# Binder side chains against a bacterial toxin

The target is a bacterial toxin: MAFYWNEDKNKQLKNQRAISFERIVVAIEEGHLIDVFENPNKEKYQNQLIMIVDIDGYAVCVPCVKEDNGDYFLKTLFPSRKYTKVYDLGGNK

The starting design is an 88-residue minibinder: QNSIKDDLNFLISEAQELADEGSSLARIVLKALKKLKNSGIEDDERLEDLLDTASEKLMHASFGDDDDEDAIKFAQEFADEVAAYIAQ

Modelled complex:
């Protein structure tokens, strides 16, 4: 499977959060994908996912779409203090 | 980890993009976040909870769930919560 994204969005994320989609992909490949949530309305939002990824002890929620060819389009990311606590990640260590 | 101020500015940017794409849910969240930013409040645990809530609303908006009656109701409840927080 391959991951892809809008490059202007990736640049924005690097500038605003110091987190890139490349960093997300590396974390997934290193085994730091914690959870995946599917949109419950599969009739309308089939293939829409939220990946929860551990980035250096912080949970990052990644909305994405699984494309027909089996690739994943990464839409954006939202670091989450809530999910960092829920999954008991190291956070401040 | 970024400051609360950096988190707030990022969420405003995300909300603005989604609102520009037509999301009613994101527009509600955006207005609330701008009021929160203009309030100048920068300190405490409650502010973190509000930003987590805003993130959840914007994640739902990113999937185009903006016609969901419950999602709109919850976004308005968030806006009311922000207004109450600022008023304290």
């Amino acid at each position: 499977m391959a991951f892809y994204w809008n490059e202007d969005k990736n640049k924005q994320l690097k500038n605003q959060r110091a987190i890139s989609f490349e960093r997300i992909v590396v974390a997934i490949e290193e085994g730091h994908l914690i959870d995946v949530f599917e949109n419950p309305n599969k009739e309308k939002y089939q293939n829409q996912l939220i990946m929860i990824v551990d980035i250096d002890g912080y949970a990052v929620c990644v909305p994405c779409v699984k494309e027909d060819n089996g690739d994943y389009f990464l839409k954006t990311l939202f670091p989450s203090r809530k999910y960092t606590k829920v999954y008991d990640l190291g956070g401040n260590k | 980890q970024n400051s609360i101020k950096d988190d707030l500015n990022f969420l405003i940017s995300e909300a603005q993009e989604l609102a520009d794409e037509g999301s009613s849910l994101a527009r509600i969240v955006l207005k609330a976040l701008k009021k929160l930013k203009n309030s100048g409040i920068e300190d405490d645990e409650r502010l973190e909870d509000l930003l987590d809530t805003a993130s959840e609303k914007l994640m739902h908006a990113s999937f185009g769930d903006d016609d969901d009656e419950d999602a709109i109701k919850f976004a308005q409840e968030f806006a009311d919560e922000v207004a109450a927080y600022i008023a304290q």

All structures and binding effects here are computed, not measured.

## Helix 1 and its partners in helix 3

Step 1. Is the binder with E14Q predicted to retain less affinity than the starting design?

Prediction: No, it holds more. In helix 1, E14 forms a salt bridge with target K9 and hydrogen bonds with Q12 and T76. Q14 bonds to target K9, Q16 and T76, and still rests against F78. An amide both donates and accepts hydrogen bonds, which may suit this polar cluster better than a carboxylate. The E14Q design becomes the incumbent, the one that further changes build on.

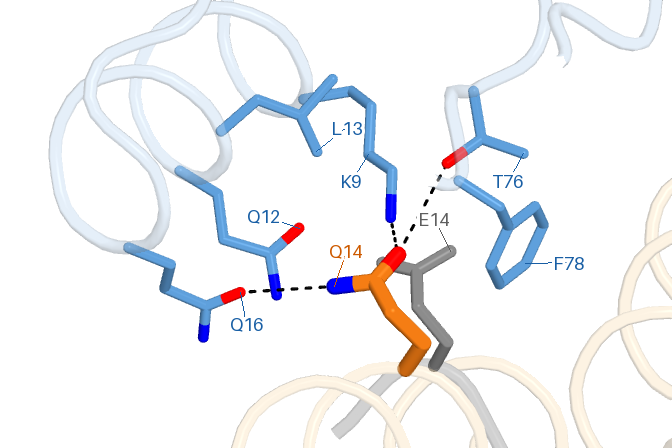
E14Q beside target K9, Q16, T76 and F78, with the old side chain gray, the new one orange and target residues blue. Dashes in these pictures mark polar contacts in a single prediction; the text follows the consensus of the predictions, so the two can differ.

Step 2. Is the variant with Q14Y and L58A modelled as worse at binding than the incumbent?

Prediction: Yes, far worse. In the incumbent, Q14 bonds to the polar cluster, and both it and helix 3's L58 touch target F78. The variant cannot be placed reliably on the target, so there are no new contacts to interpret, and neither change can be singled out.

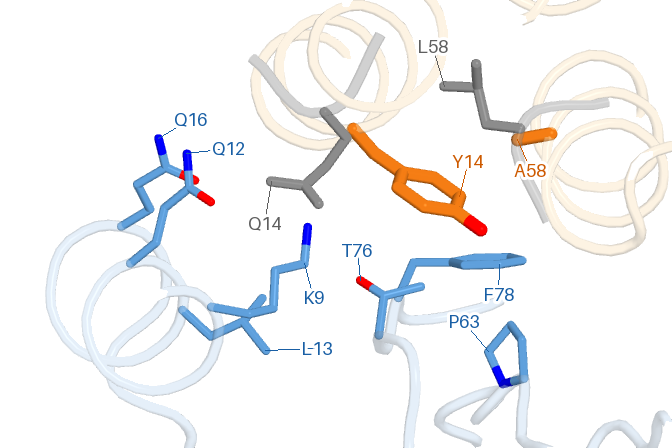
Q14Y and L58A with target K9, Q16, T76 and F78.

Step 3. Quick check on D7P with M59Y: gain, loss, or wash?

Prediction: A large loss. Binder D7 gives up salt bridges to target R17 and R81, and the proline simply lies against P79 and R81. Binder M59 contacts target I50, C61, P63 and F78, whereas tyrosine keeps only P63 and bonds to Q48. The binder also shifts on the target. Lost charge pairing, a proline within helix 1 and poorer hydrophobic packing could all contribute.

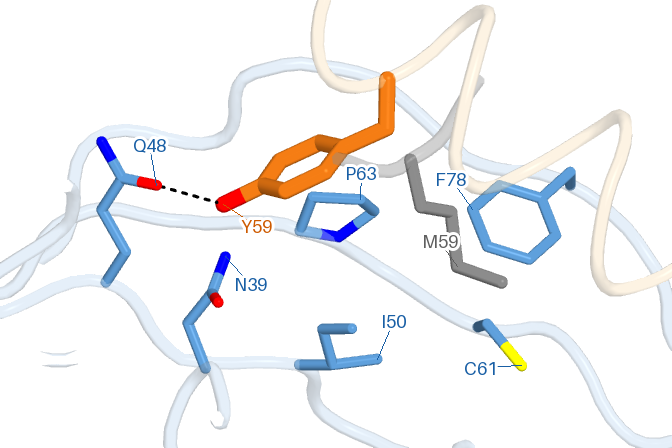
M59Y among target Q48, I50, C61, P63 and F78.

## The N-terminus, helix 3 and the loop beyond

Step 4. Is Q1H expected to leave the binder with less affinity than the incumbent?

Prediction: No, it retains about the same. Glutamine and histidine at the binder's tip both lean on target Y58. A backbone hydrogen bond between binder S62 and target K75 disappears at no evident cost. The incumbent stays, as it does after any tie.

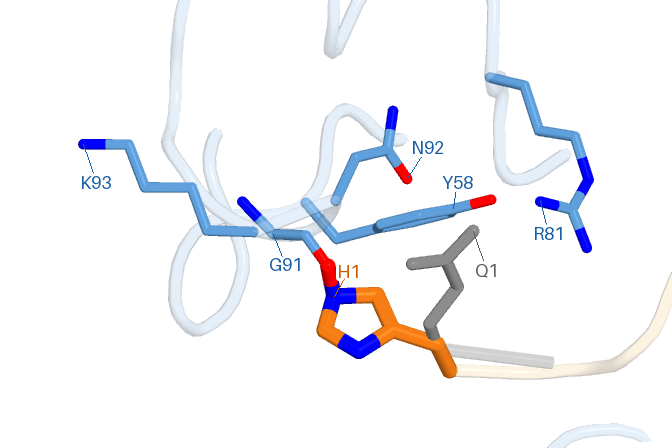
Q1H near target Y58 and R81.

Step 5. Do S55M and F63L together make predicted binding worse?

Prediction: No, it is better. In helix 3, S55 only grazes target F78, while the longer methionine packs against F78 and S80. Binder L63 keeps the phenylalanine's contacts with target Q48, I50, P63 and C64, drops V65 and K75, and makes a backbone hydrogen bond to Q48. Elsewhere, binder E56 gains a bond to target Y83, and binder D65 to target N39. Better coverage of F78 is a plausible reason, though neither change is tested alone. Both join E14Q in the new incumbent.

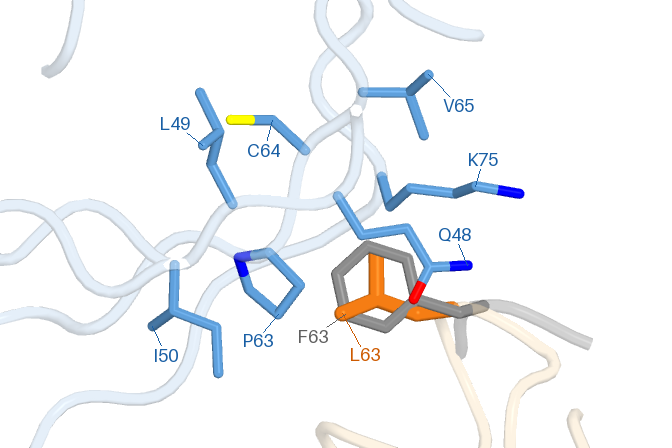
F63L beside target Q48, I50, P63 and C64.

Step 6. Is R46E a gain, a loss, or a wash?

Prediction: A wash. This helix 3 position makes no lasting contact with the target as either residue, which probably explains why reversing its charge matters so little.

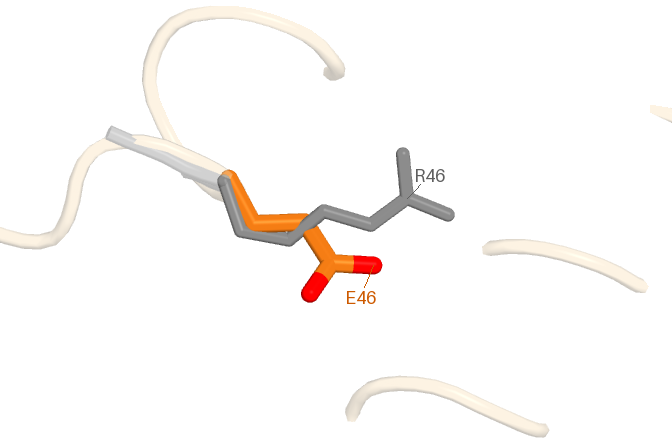
R46E, with no target residue near enough to be drawn.

Step 7. Is the variant with D65N and A71Y computed to retain less affinity than the incumbent?

Prediction: No, about the same. In the loop after helix 3, residue 65 stays against target Y45 and moves its hydrogen bond from N39 to Q48. In helix 4, where A71 has no steady contact, tyrosine reaches target N39 and Y45. However, binder Q14 and E56 lose bonds they make in the incumbent, to target Q12 and Y83 respectively. The gains and losses may cancel.

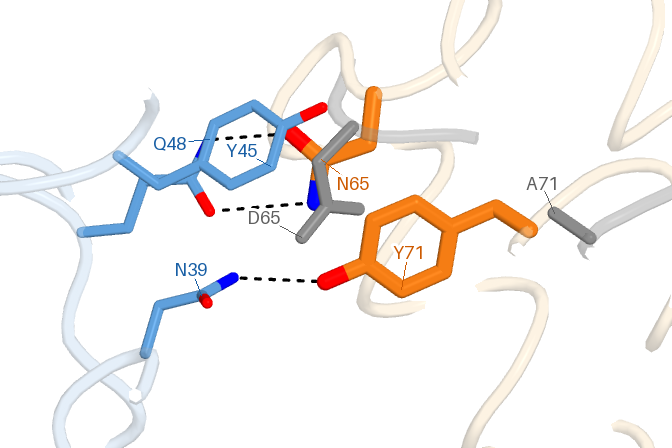
D65N and A71Y with target N39, Y45 and Q48.

Step 8. Is the N2P variant expected to bind worse than the incumbent?

Prediction: No, they are comparable. In the N-terminal loop, N2 touches and hydrogen-bonds to target R17. Proline lies against target Y58 instead and preserves the backbone bond to R81, so the asparagine side chain appears dispensable.

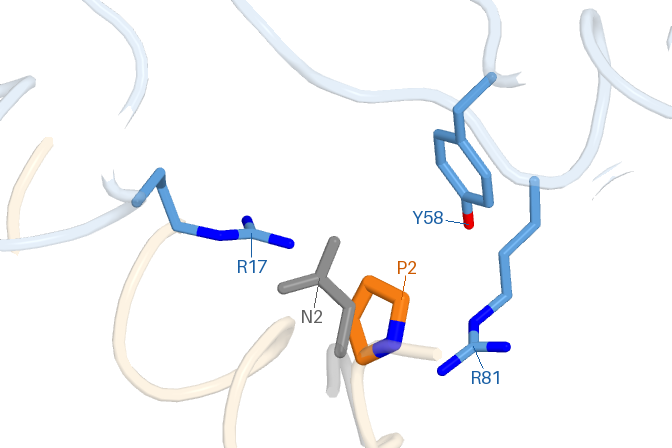
N2P near target R17, Y58 and R81.

## Around target F78 and out to the rim

Step 9. What of I4R with Q14I: gain, loss, or wash?

Prediction: A large loss. Binder residue 4 still contacts target R81, but arginine brings one positive charge close to another. Binder I14 keeps target F78 while giving up the hydrogen bonds to K9, Q12, Q16 and T76. Repulsion and stranded polar partners are both credible causes, and this step cannot separate them.

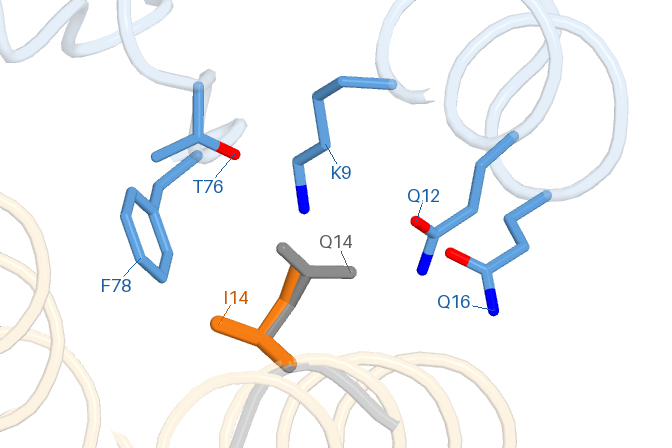
Q14I among target K9, Q12, Q16, T76 and F78.

Step 10. Does the H60Q variant retain less predicted affinity than the incumbent?

Prediction: No, it holds about as much. Although it sits next to binder M59 in helix 3, neither side chain steadily engages the target. Binder Q14 loses its bond to target Q12, and binder D65 its bond to target N39, which suggests that neither bond is essential.

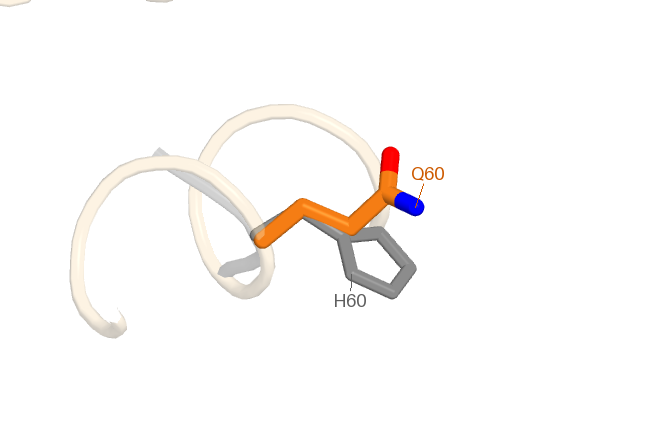
H60Q, with no target residue close enough to show.

Step 11. Is the variant with Q14Y and D65V modelled as a worse binder than the incumbent?

Prediction: Yes, much worse. Binder Y14 lies against target P63, T76 and F78 but makes none of glutamine's hydrogen bonds. Binder V65 loses target Y45 and only brushes N39, and the salt bridge from binder E48 to target K85 also goes. Each variant that replaces Q14 with tyrosine or isoleucine fares badly, pointing to a need for its polar bonds, although each carries a second change.

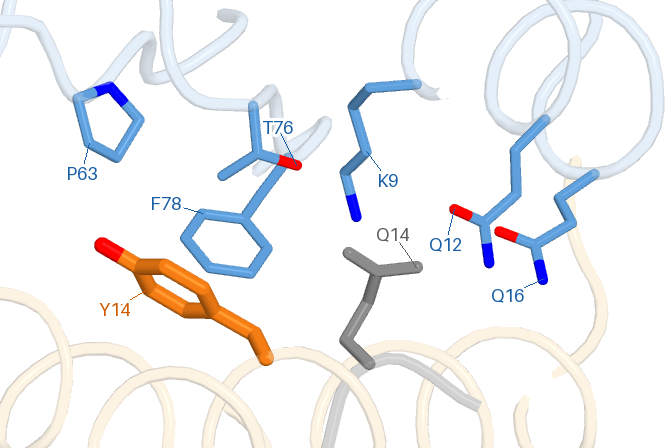
Q14Y with target K9, Q12, Q16, P63, T76 and F78.

Step 12. Quick check on L11E: gain, loss, or wash?

Prediction: A wash. In helix 1, L11 touches target F78, while glutamate finds no steady partner. Binder F10, Q14, M55, L58 and M59 also surround that ring in the incumbent, which may make L11 redundant.

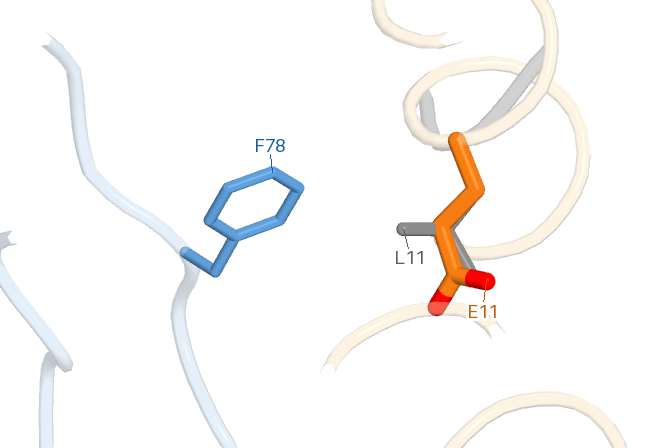
L11E beside target F78.

Step 13. Are N2F and F10T together expected to leave less affinity than the incumbent has?

Prediction: Yes, less. Binder residue 2 trades its contacts with target R17 and R81 for Y58. In helix 1, F10 spans target L13, Q16, R17 and F78. The smaller threonine keeps Q16 and R17 and bonds to the Q16 backbone, but misses L13 and F78. Binder Q14 also switches some partners, losing target K9 and Q12. Since position 2 tolerates proline, F10T is the likelier cause, though that is unproven.

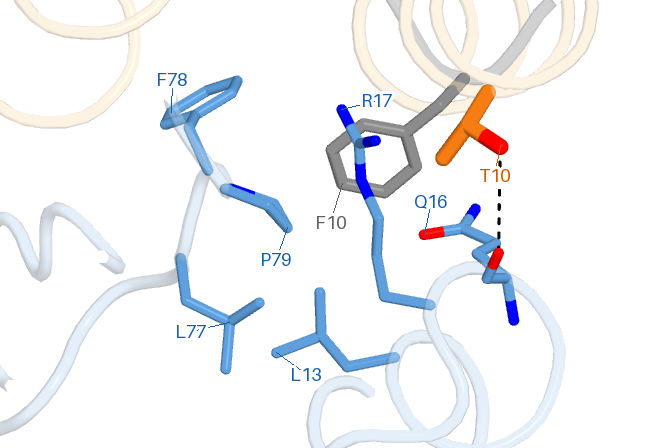
F10T among target L13, Q16, R17 and F78.

Step 14. Does pairing D52N with D65P worsen computed binding?

Prediction: No, it is comparable. In helix 3, residue 52 rests against target K82 with or without its charge. Binder P65 keeps target Y45 but loses the bond to N39. Aspartate, asparagine and proline all touch Y45 from this position, so that packing may matter more than any particular hydrogen bond.

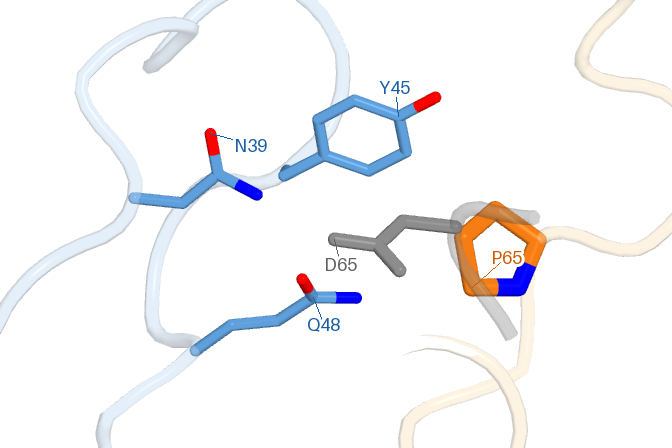
D65P near target N39, Y45 and Q48.

Step 15. Do L11V and S13E add up to a gain, a loss, or a wash?

Prediction: A loss. The shorter V11 no longer reaches target F78, while E13 bonds to target Q16 just as serine does. Binder M55 also loses contact with target S80. The contacts do not clearly explain this result, since L11E gives up F78 without penalty.

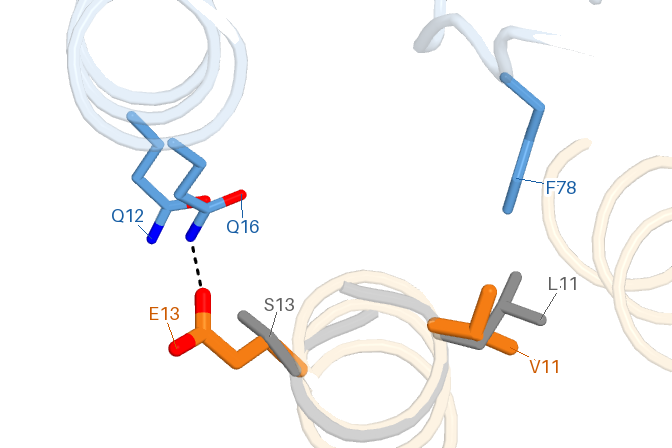
S13E and L11V with target Q12, Q16 and F78.

Step 16. Is the M55W variant predicted to retain less affinity than the incumbent?

Prediction: Yes, far less. Tryptophan keeps methionine's contacts with target F78 and S80 and adds C61 and Y83. Its neighbours lose those same partners: binder M59 leaves C61, and binder E56 no longer bonds to Y83. The rigid ring probably crowds a space that serine underfills and flexible methionine fits, so touching more of the target does not help.

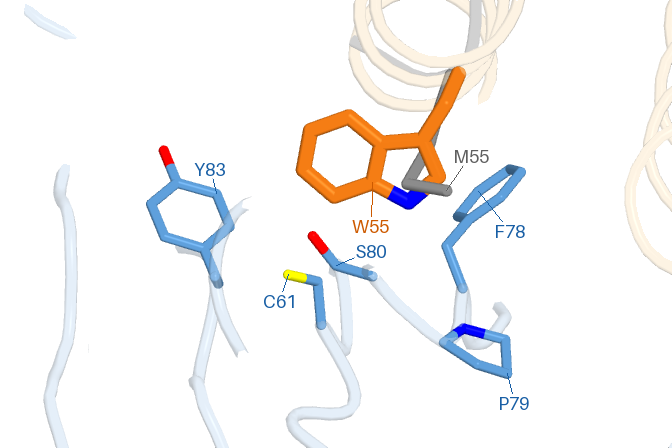
M55W among target C61, F78, S80 and Y83.

Step 17. Is the variant with F10Q and E56Y expected to bind worse than the incumbent?

Prediction: Yes, worse. Binder Q10 touches target R17 and P79 but loses L13, Q16 and F78. Binder Y56 has no steady contact, forfeiting glutamate's salt bridge to target K82 and its bond to Y83. The links from binder D7 to target R17 and from binder Q14 to target K9 also go. Either change could be responsible, but the resemblance to F10T suggests that F10 helps position helix 1.

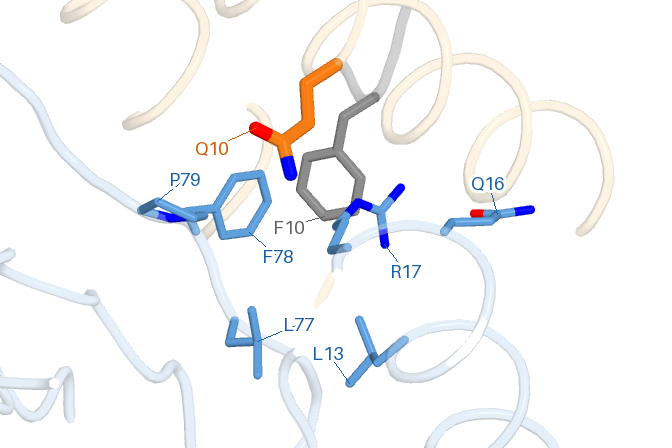
F10Q beside target L13, Q16, R17, F78 and P79.

## The whole interface

The best design carries E14Q, S55M and F63L. It is predicted to bind far better than the start, and its interface is modelled with confidence.

Its sequence is: QNSIKDDLNFLISQAQELADEGSSLARIVLKALKKLKNSGIEDDERLEDLLDTAMEKLMHASLGDDDDEDAIKFAQEFADEVAAYIAQ

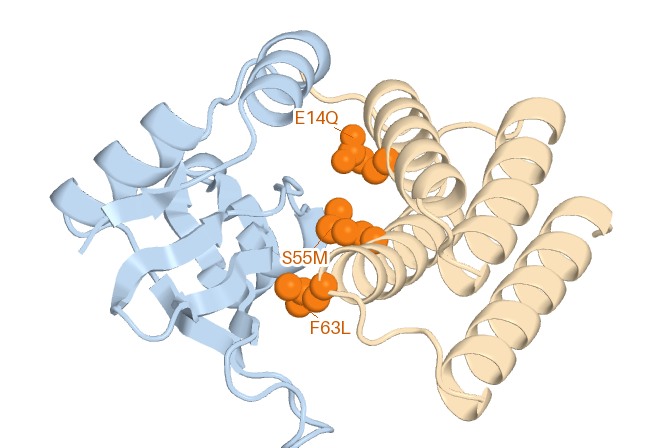
The final complex, with the target pale blue, the binder pale orange and the side chains changed by E14Q, S55M and F63L as orange spheres.

The predictions favor a binder that surrounds target F78 with well-fitted hydrophobic side chains: phenylalanine at 10, flexible methionines at 55 and 59, and leucine at 58. Binder M59 and L63 extend this surface over target I50 and P63. Beside it, they favor glutamine at 14, bonding to target K9, Q16 and T76. Acidic binder residues at 7, 17, 48 and 56 meet the target's surrounding lysines and arginines. The preference for glutamine over glutamate at 14 and for methionine over tryptophan at 55 comes from single changes, while the rest is inferred from paired changes or contacts alone.

Binder positions 1, 2, 11, 46, 52, 60, 65 and 71 each accept at least one substitution with little predicted effect. The predictions argue against excess bulk at 55 and, less directly, against tyrosine or isoleucine at 14, smaller polar residues at 10, tyrosine at 59, proline within helix 1, removal of the acids at 7 and 56, and positive charge beside target R81.